# Side-chain choices for a minibinder against a HicB family protein

A phenylalanine on a helix, with acidic residues nearby, is the landmark of this site on the target, a bacterial HicB family protein. The 77-residue minibinder covers it with a β-sheet, pairs its third strand with a target strand, and lays its first helix across the target's sheet. All structures and binding outcomes here are computed predictions, not measurements.

Target: MMKYKGYTGHVKYDDEAKIFHGEVLGIKDVATFQGTTVEEIEQAFKDSVDDYLAFCKERGEEPDRPFSGKFNLRIPPELHAKLSIAAQLQGESLNNYITKMLHKFVA

Starting binder: GLNVRVEVKHTGDVLVVFVMVSEGDKGLRFILTVKNEALLRKTLNLVYSKGAFDKFTKEDFKEVFREAVEAFRRAAQ

The two are predicted to dock like this:
Amino acid sequence: MMKYKGYTGHVKYDDEAKIFHGEVLGIKDVATFQGTTVEEIEQAFKDSVDDYLAFCKERGEEPDRPFSGKFNLRIPPELHAKLSIAAQLQGESLNNYITKMLHKFVA
Amino acid sequence: GLNVRVEVKHTGDVLVVFVMVSEGDKGLRFILTVKNEALLRKTLNLVYSKGAFDKFTKEDFKEVFREAVEAFRRAAQ
């Protein structure tokens, strides 16, 4: 997947339109771009990110920051307790303990 | 009711279509970089088929589609 200024782009071939179709991932808005060659789709991705940032700036809005590492999580209270106790027994913050566990399961 | 705003900007040999949709607390924004109207139409339908309009009706999408194409045509003249 392509990367530019902290954003990730995903590309698929649209065989009906005979064109590569791309999307910027990890933002709430929908940002798309198109190209027919590798060079064209790579440039289109960068342009799409730059246009998104300019659009946000013109409106005085903060752009989405995909994959900031911060998100809201809601879990069953009993799981919350188990995680908190396990972290305490390991001498770790809850955040560090959860991060370590998630690393073990995410390929 | 549904509020649709469309802005179109020329960037090199492509057009960037900004679509801002709102209704009460619901909002959705598209930034579509397309070479021509045919690709704009196809991209809008693709975005719809992927569920981007799940919080809006099909009738809302039809209005958004019409507004975006009309704005594109004005900018492409």

The landmark is target F55, initially contacted by binder F18, M20, R29 and I31. Substitutions are always in the binder. Each trial builds on the running best, and only improvements are carried forward.

## Trial 1: T11→R + V47→L

T11, on the first strand, only grazes target D51, while V47, on the first helix, rests against target V30. Predicted binding is greatly enhanced by this pair, which becomes the running best.

R11 lies along target D47 and forms a salt bridge with target D51, and L47 keeps the valine's contact. A cation reaching the acidic helix is a likely contributor, though neither substitution is tested alone.

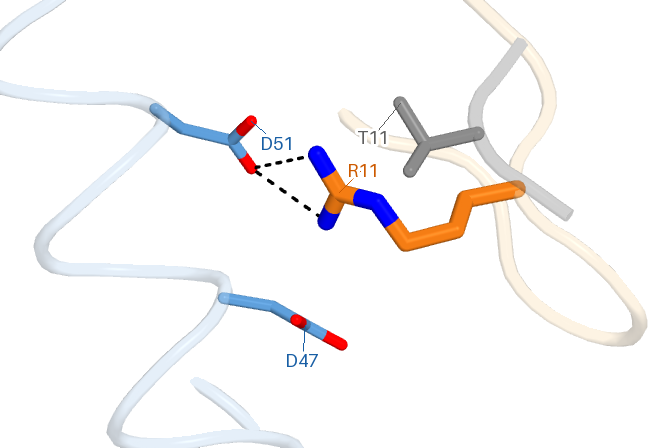
T11→R beside target D47 and D51, with the old side chain gray, the new one orange and target residues blue. The close-ups each come from a single predicted structure, whose polar contacts are dashed; the description keeps to bonds found in a majority of the models.

## Trial 2: K9→L + F18→R + K42→R + L46→F

In the binder's sheet, K9 pairs with target D51 and F18 contacts target F55. On its helix, K42 pairs with target D14 and L46 brushes target H21. The mutant should bind about as the running best does.

L9 loses its salt bridge, but R18 adds one to target E58 and R42 adds one to target E16. F46 meets target K12. Gains and losses may cancel.

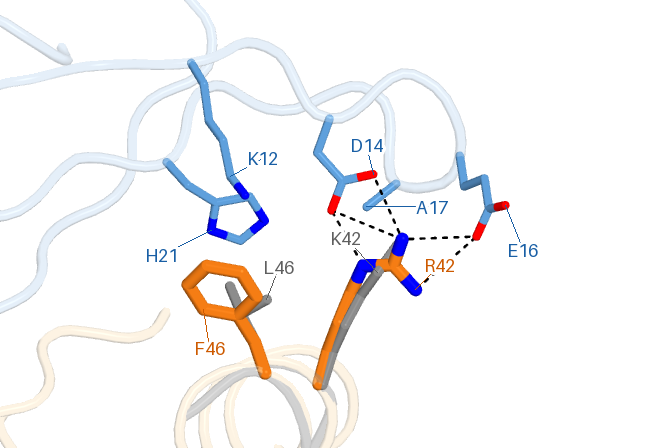
K42→R + L46→F with target K12, D14, E16, A17 and H21.

## Trial 3: K9→S + R29→E + K35→N + L39→F

K9 pairs with target D51, third-strand R29 with target D29 and E61, and loop residue K35 with target E40. Helical L39 touches target I19 and Q34. Summary of the prediction: a large setback.

The variant cannot be placed reliably on the target. Stripping cations from their acidic partners, and reversing the charge at position 29, is a plausible cause.

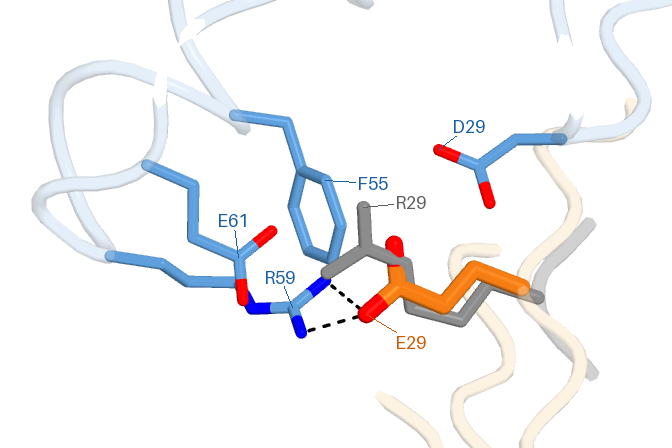
R29→E with target D29, F55, R59 and E61.

## Trial 4: E7→D + I31→F + T43→N + K50→N

I31, on the pairing strand, nestles among target A31, D51, Y52 and F55. E7 and K50 form salt bridges with target R59 and E23 respectively, and T43 hydrogen-bonds to target Q34. The modelled interface after these substitutions is far less stable.

F31 keeps the backbone pairing and D7 its salt bridge, but N43 switches to target T32 and N50 loses contact. The missing charge pair or the bulkier ring could be responsible.

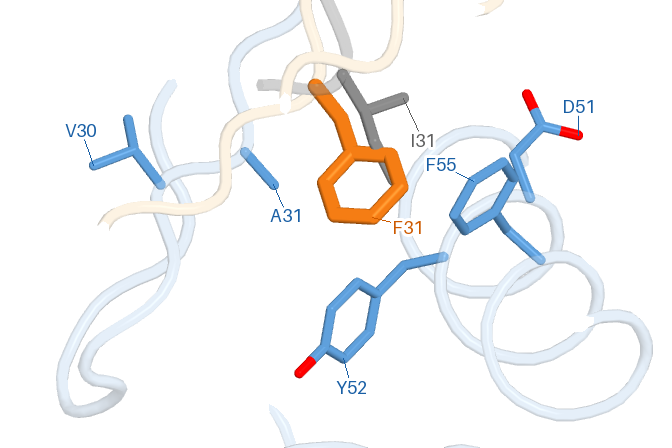
I31→F with target V30, A31, D51, Y52 and F55.

## Trial 5: K42→Y

Here the helical lysine paired with target D14 is replaced. Predicted binding is enhanced, and Y42 is carried forward.

The tyrosine hydrogen-bonds to target D14 and lies against target D14, A17 and I19. It probably suits this mixed patch by retaining a polar link while covering nonpolar surface.

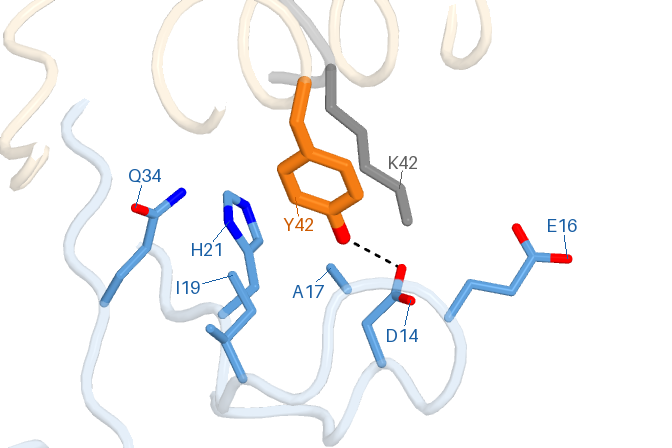
K42→Y among target D14, E16, A17, I19, H21 and Q34.

## Trial 6: F30→L + T33→P + L39→D + V64→A

F30 contacts target V30, while T33 makes a backbone hydrogen bond with target T32 and touches target F33. L39 meets target I19, and V64, on the second helix, has no lasting contact. The mutant is expected to bind more avidly and becomes the running best.

L30 keeps its partner, D39 skims target Q34, and A64 stays uninvolved. P33 gives up the hydrogen bond but sits against target T32, as binder T43 and L47 now do. A closer fit there may explain the gain, though no single substitution can be credited.

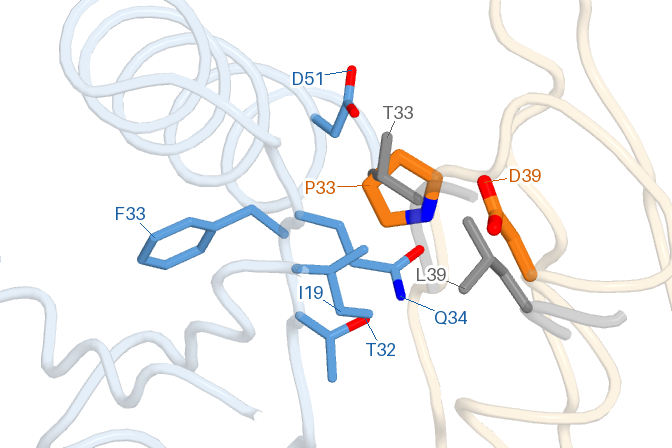
T33→P + L39→D with target I19, T32, F33, Q34 and D51.

## Trial 7: A52→V

A52 sits in a binder loop without a regular target partner. Summary for A52→V: a neutral change in predicted binding.

Valine just reaches target V30, apparently too lightly to matter.

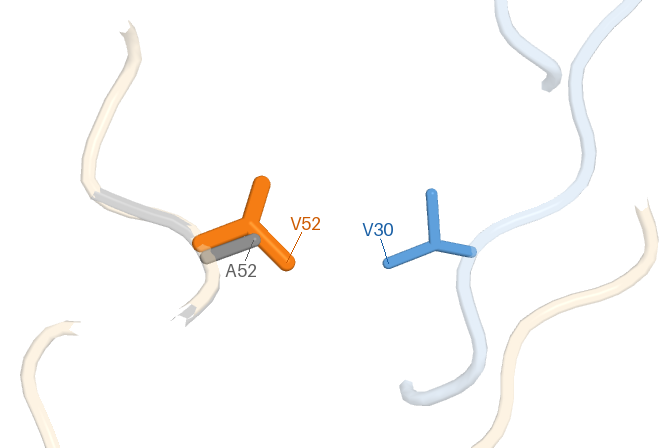
A52→V near target V30.

## Trial 8: R5→I + R11→V + R29→Q + L32→D

Among these strand residues, R5 lies near the like-charged target R59, R11 pairs with target D47 and D51, R29 pairs with target D29 and E61, and L32 contacts target T32. The resulting interface is predicted to be much less stable.

No dependable bound arrangement emerges. Losing the salt bridges of R11 and R29 may be the cause, as may the new acid at position 32.

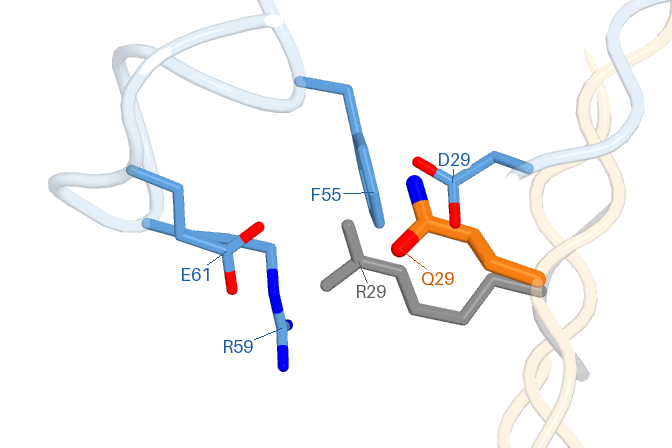
R29→Q, with the variant overlaid on the earlier design's pose, beside target D29, F55, R59 and E61.

## Trial 9: K9→E + I31→Y + P33→T + K35→Y

K9 now pairs with target E58, and K35 with target E40. I31 contacts target A31, Y52 and F55, and P33 touches target T32. Computed binding is sharply diminished by this set.

The complex is too uncertain for contacts to be read. An acid facing the acidic helix, lost salt bridges and crowding at position 31 are all candidates.

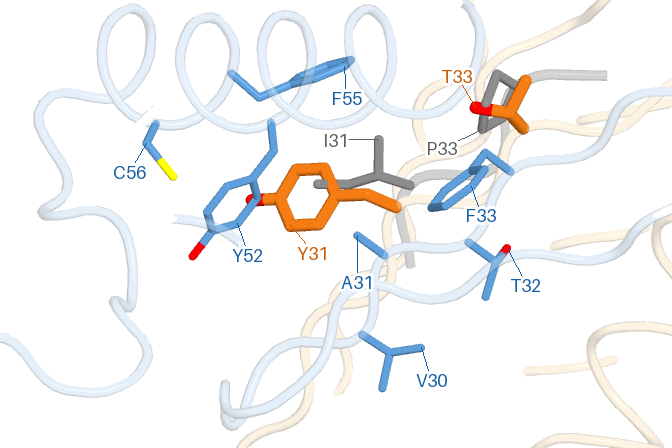
I31→Y + P33→T with target residues including A31, T32, F33, Y52 and F55.

## Trial 10: D39→Q

D39, on the first helix, has only glancing contact with target Q34. The D39→Q mutant should bind much as the running best does.

Glutamine merely brushes target I19 and Q34, suggesting that this position is peripheral.

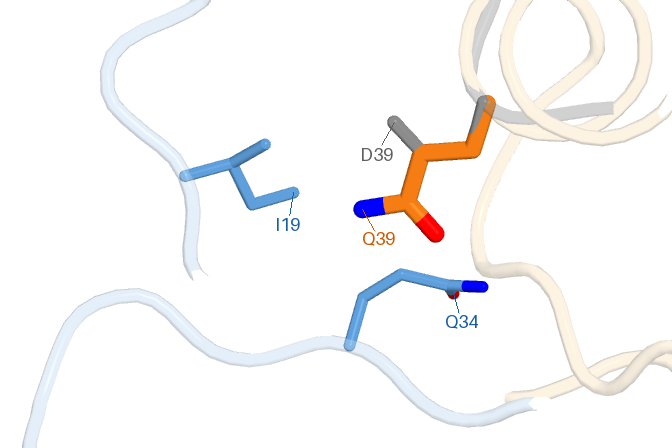
D39→Q with target I19 and Q34.

## Trial 11: L30→K

L30, on the pairing strand, leans against target V30. Summary for L30→K: a large predicted setback.

Lysine still touches that valine, so the contacts alone do not explain the drop. Partly burying a charge in a nonpolar spot is a reasonable guess.

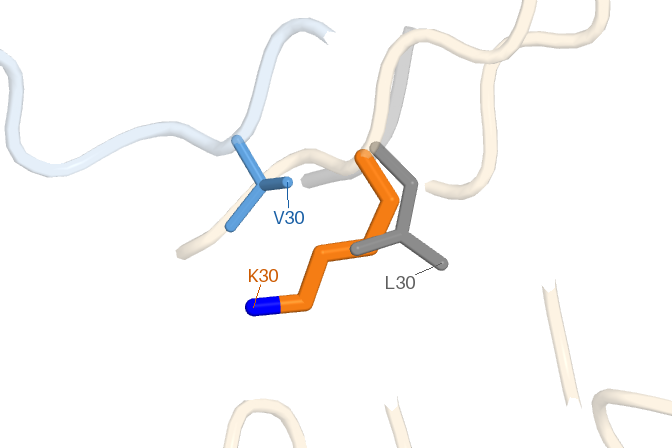
L30→K beside target V30.

## Trial 12: I31→W + L32→S

I31 fits against target A31, Y52 and F55, and L32 against target T32. The modelled interface after this pair is plausibly less stable.

W31 preserves the strand pairing and reaches target D29, but binder M20 and R29 lose contact with target F55. S32 scarcely reaches target T32. The indole may displace its neighbors, while serine may leave a gap.

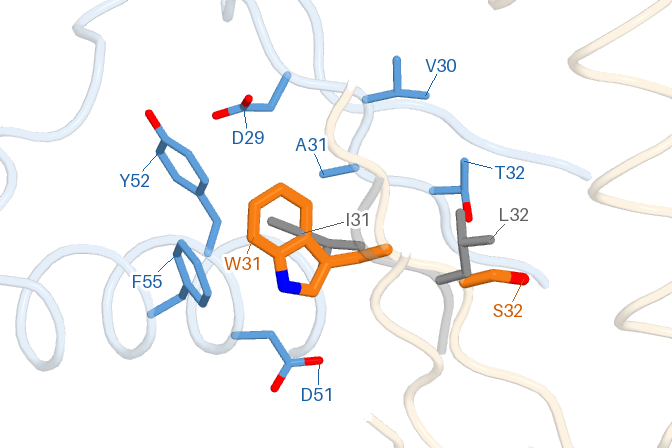
I31→W + L32→S with target residues including D29, A31, T32, Y52 and F55.

## Trial 13: F18→Y + K55→E

F18, on the second strand, contacts target F55, while binder loop residue K55 has no stable partner. Predicted binding is essentially unaffected by the pair.

Y18 keeps the ring contact, and E55 forms a salt bridge with target R74. That bridge lies outside the main site and seems to add little.

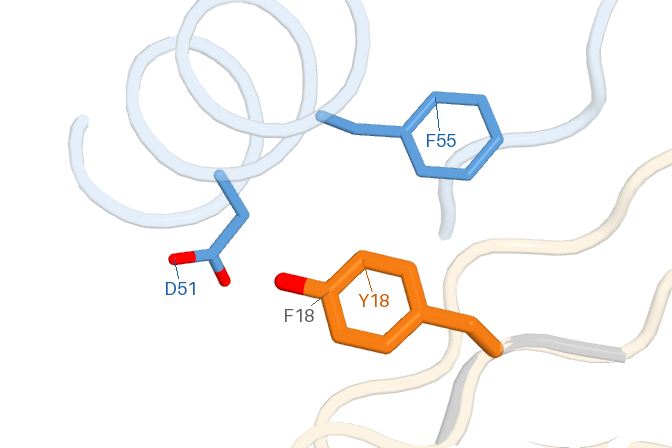
F18→Y with target D51 and F55.

## Trial 14: R5→L

R5, on the first strand, sits close to another cation, target R59. The R5→L mutant is expected to bind about as well as the running best.

Leucine removes the like-charge pairing and makes no lasting contact, so any repulsion is probably mild.

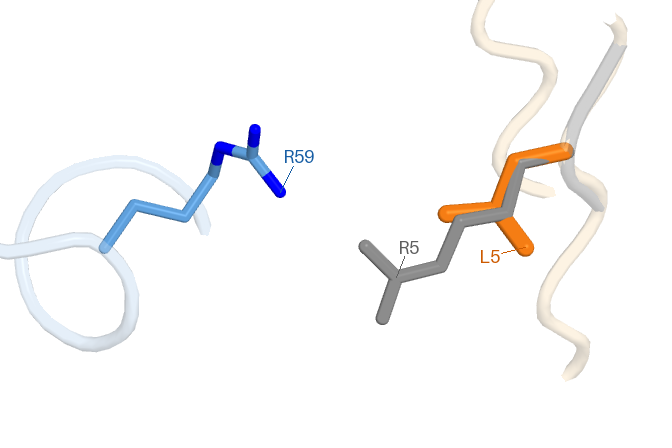
R5→L near target R59.

## Trial 15: D39→I

D39 lies at the fringe of target Q34. Summary for D39→I: a neutral prediction.

Isoleucine makes fuller contact with that glutamine, but a hydrocarbon presumably gains little against a polar side chain.

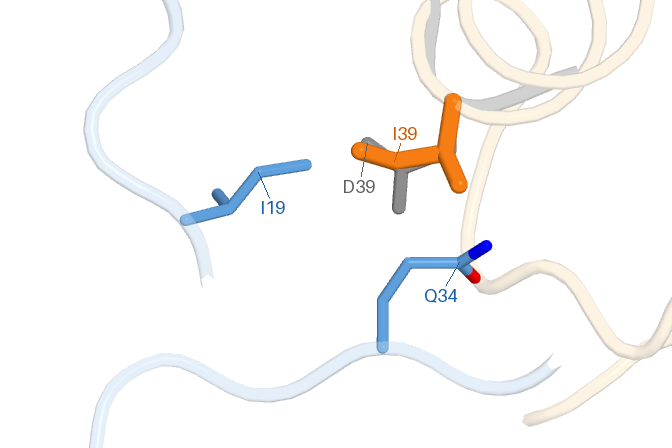
D39→I with target I19 and Q34.

## Trial 16: R11→E + L28→I + D39→V + L47→R

R11 bridges target D47 and D51, and L47 covers target V30 and T32. L28 and D39 graze target V30 and Q34 respectively. The interface after these substitutions is predicted to be less stable.

E11 now faces like charges, I28 changes little, and V39 meets target Q34. R47 keeps its contacts and pairs with target E23, which binder K50 releases. Binder T43 also loses its hydrogen bond. Repulsion at position 11 and disturbed helix contacts could both contribute.

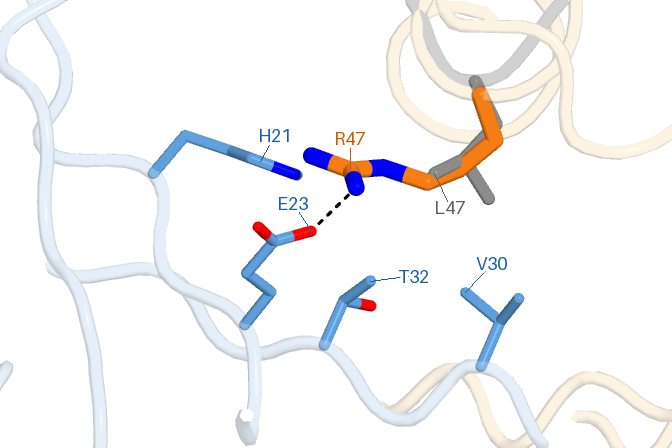
L47→R with target H21, E23, V30 and T32.

## Trial 17: F18→Y + A64→V

F18 adjoins target F55, while second-helix A64 makes no consistent contact. Modelled binding is about unchanged by this pair.

Y18 retains the contact and V64 gains none, suggesting that the extra hydroxyl and the larger helix residue are both tolerated.

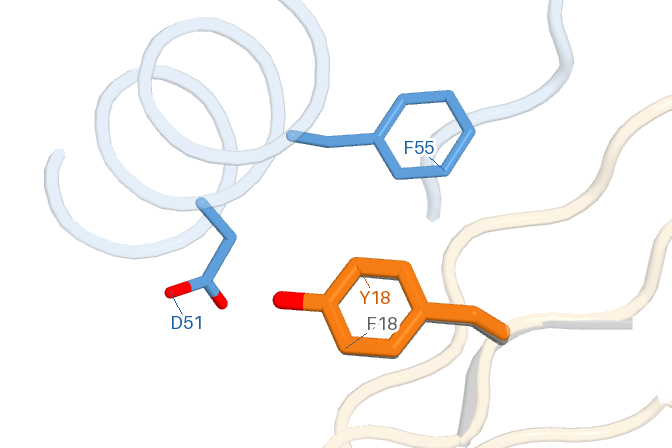
F18→Y beside target D51 and F55.

## What the target wants

The overall best comes from trial 6 and is predicted to bind far better than the start. It carries T11→R + F30→L + T33→P + L39→D + K42→Y + V47→L.

Final binder: GLNVRVEVKHRGDVLVVFVMVSEGDKGLRLILPVKNEADLRYTLNLLYSKGAFDKFTKEDFKEAFREAVEAFRRAAQ

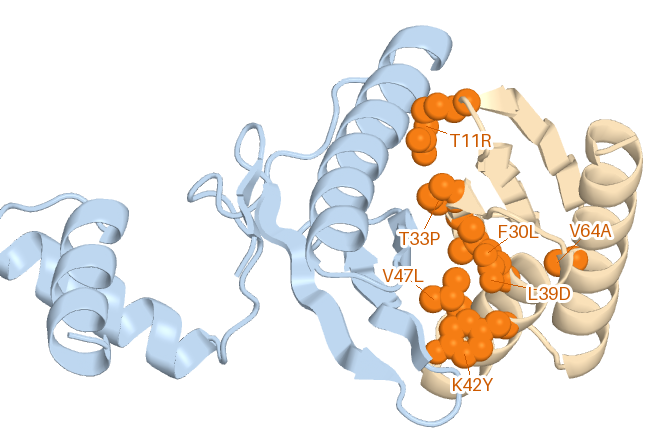
The final complex, with the target pale blue, the binder pale orange and side chains that differ from the start as orange spheres.

The predictions favor a binder strand paired with target V30 and T32, with nonpolar side chains at binder positions 30 to 32 and 47. Proline is accommodated at 33. Binder I31, M20 and an aromatic residue at 18 cover target F55, while tyrosine at 42 suits the patch around target D14 and I19.

Around that core, they favor cations facing acids: binder R11 at target D47 and D51, R29 at target D29 and E61, K35 at target E40, and K50 at target E23. Binder positions 5, 39, 52 and 64 appear permissive.

The clearest thing to avoid is lysine at binder position 30. Aromatics at 31, polar residues at 32 and loss of the cations above also accompany poorer predictions, although each is seen only alongside other substitutions.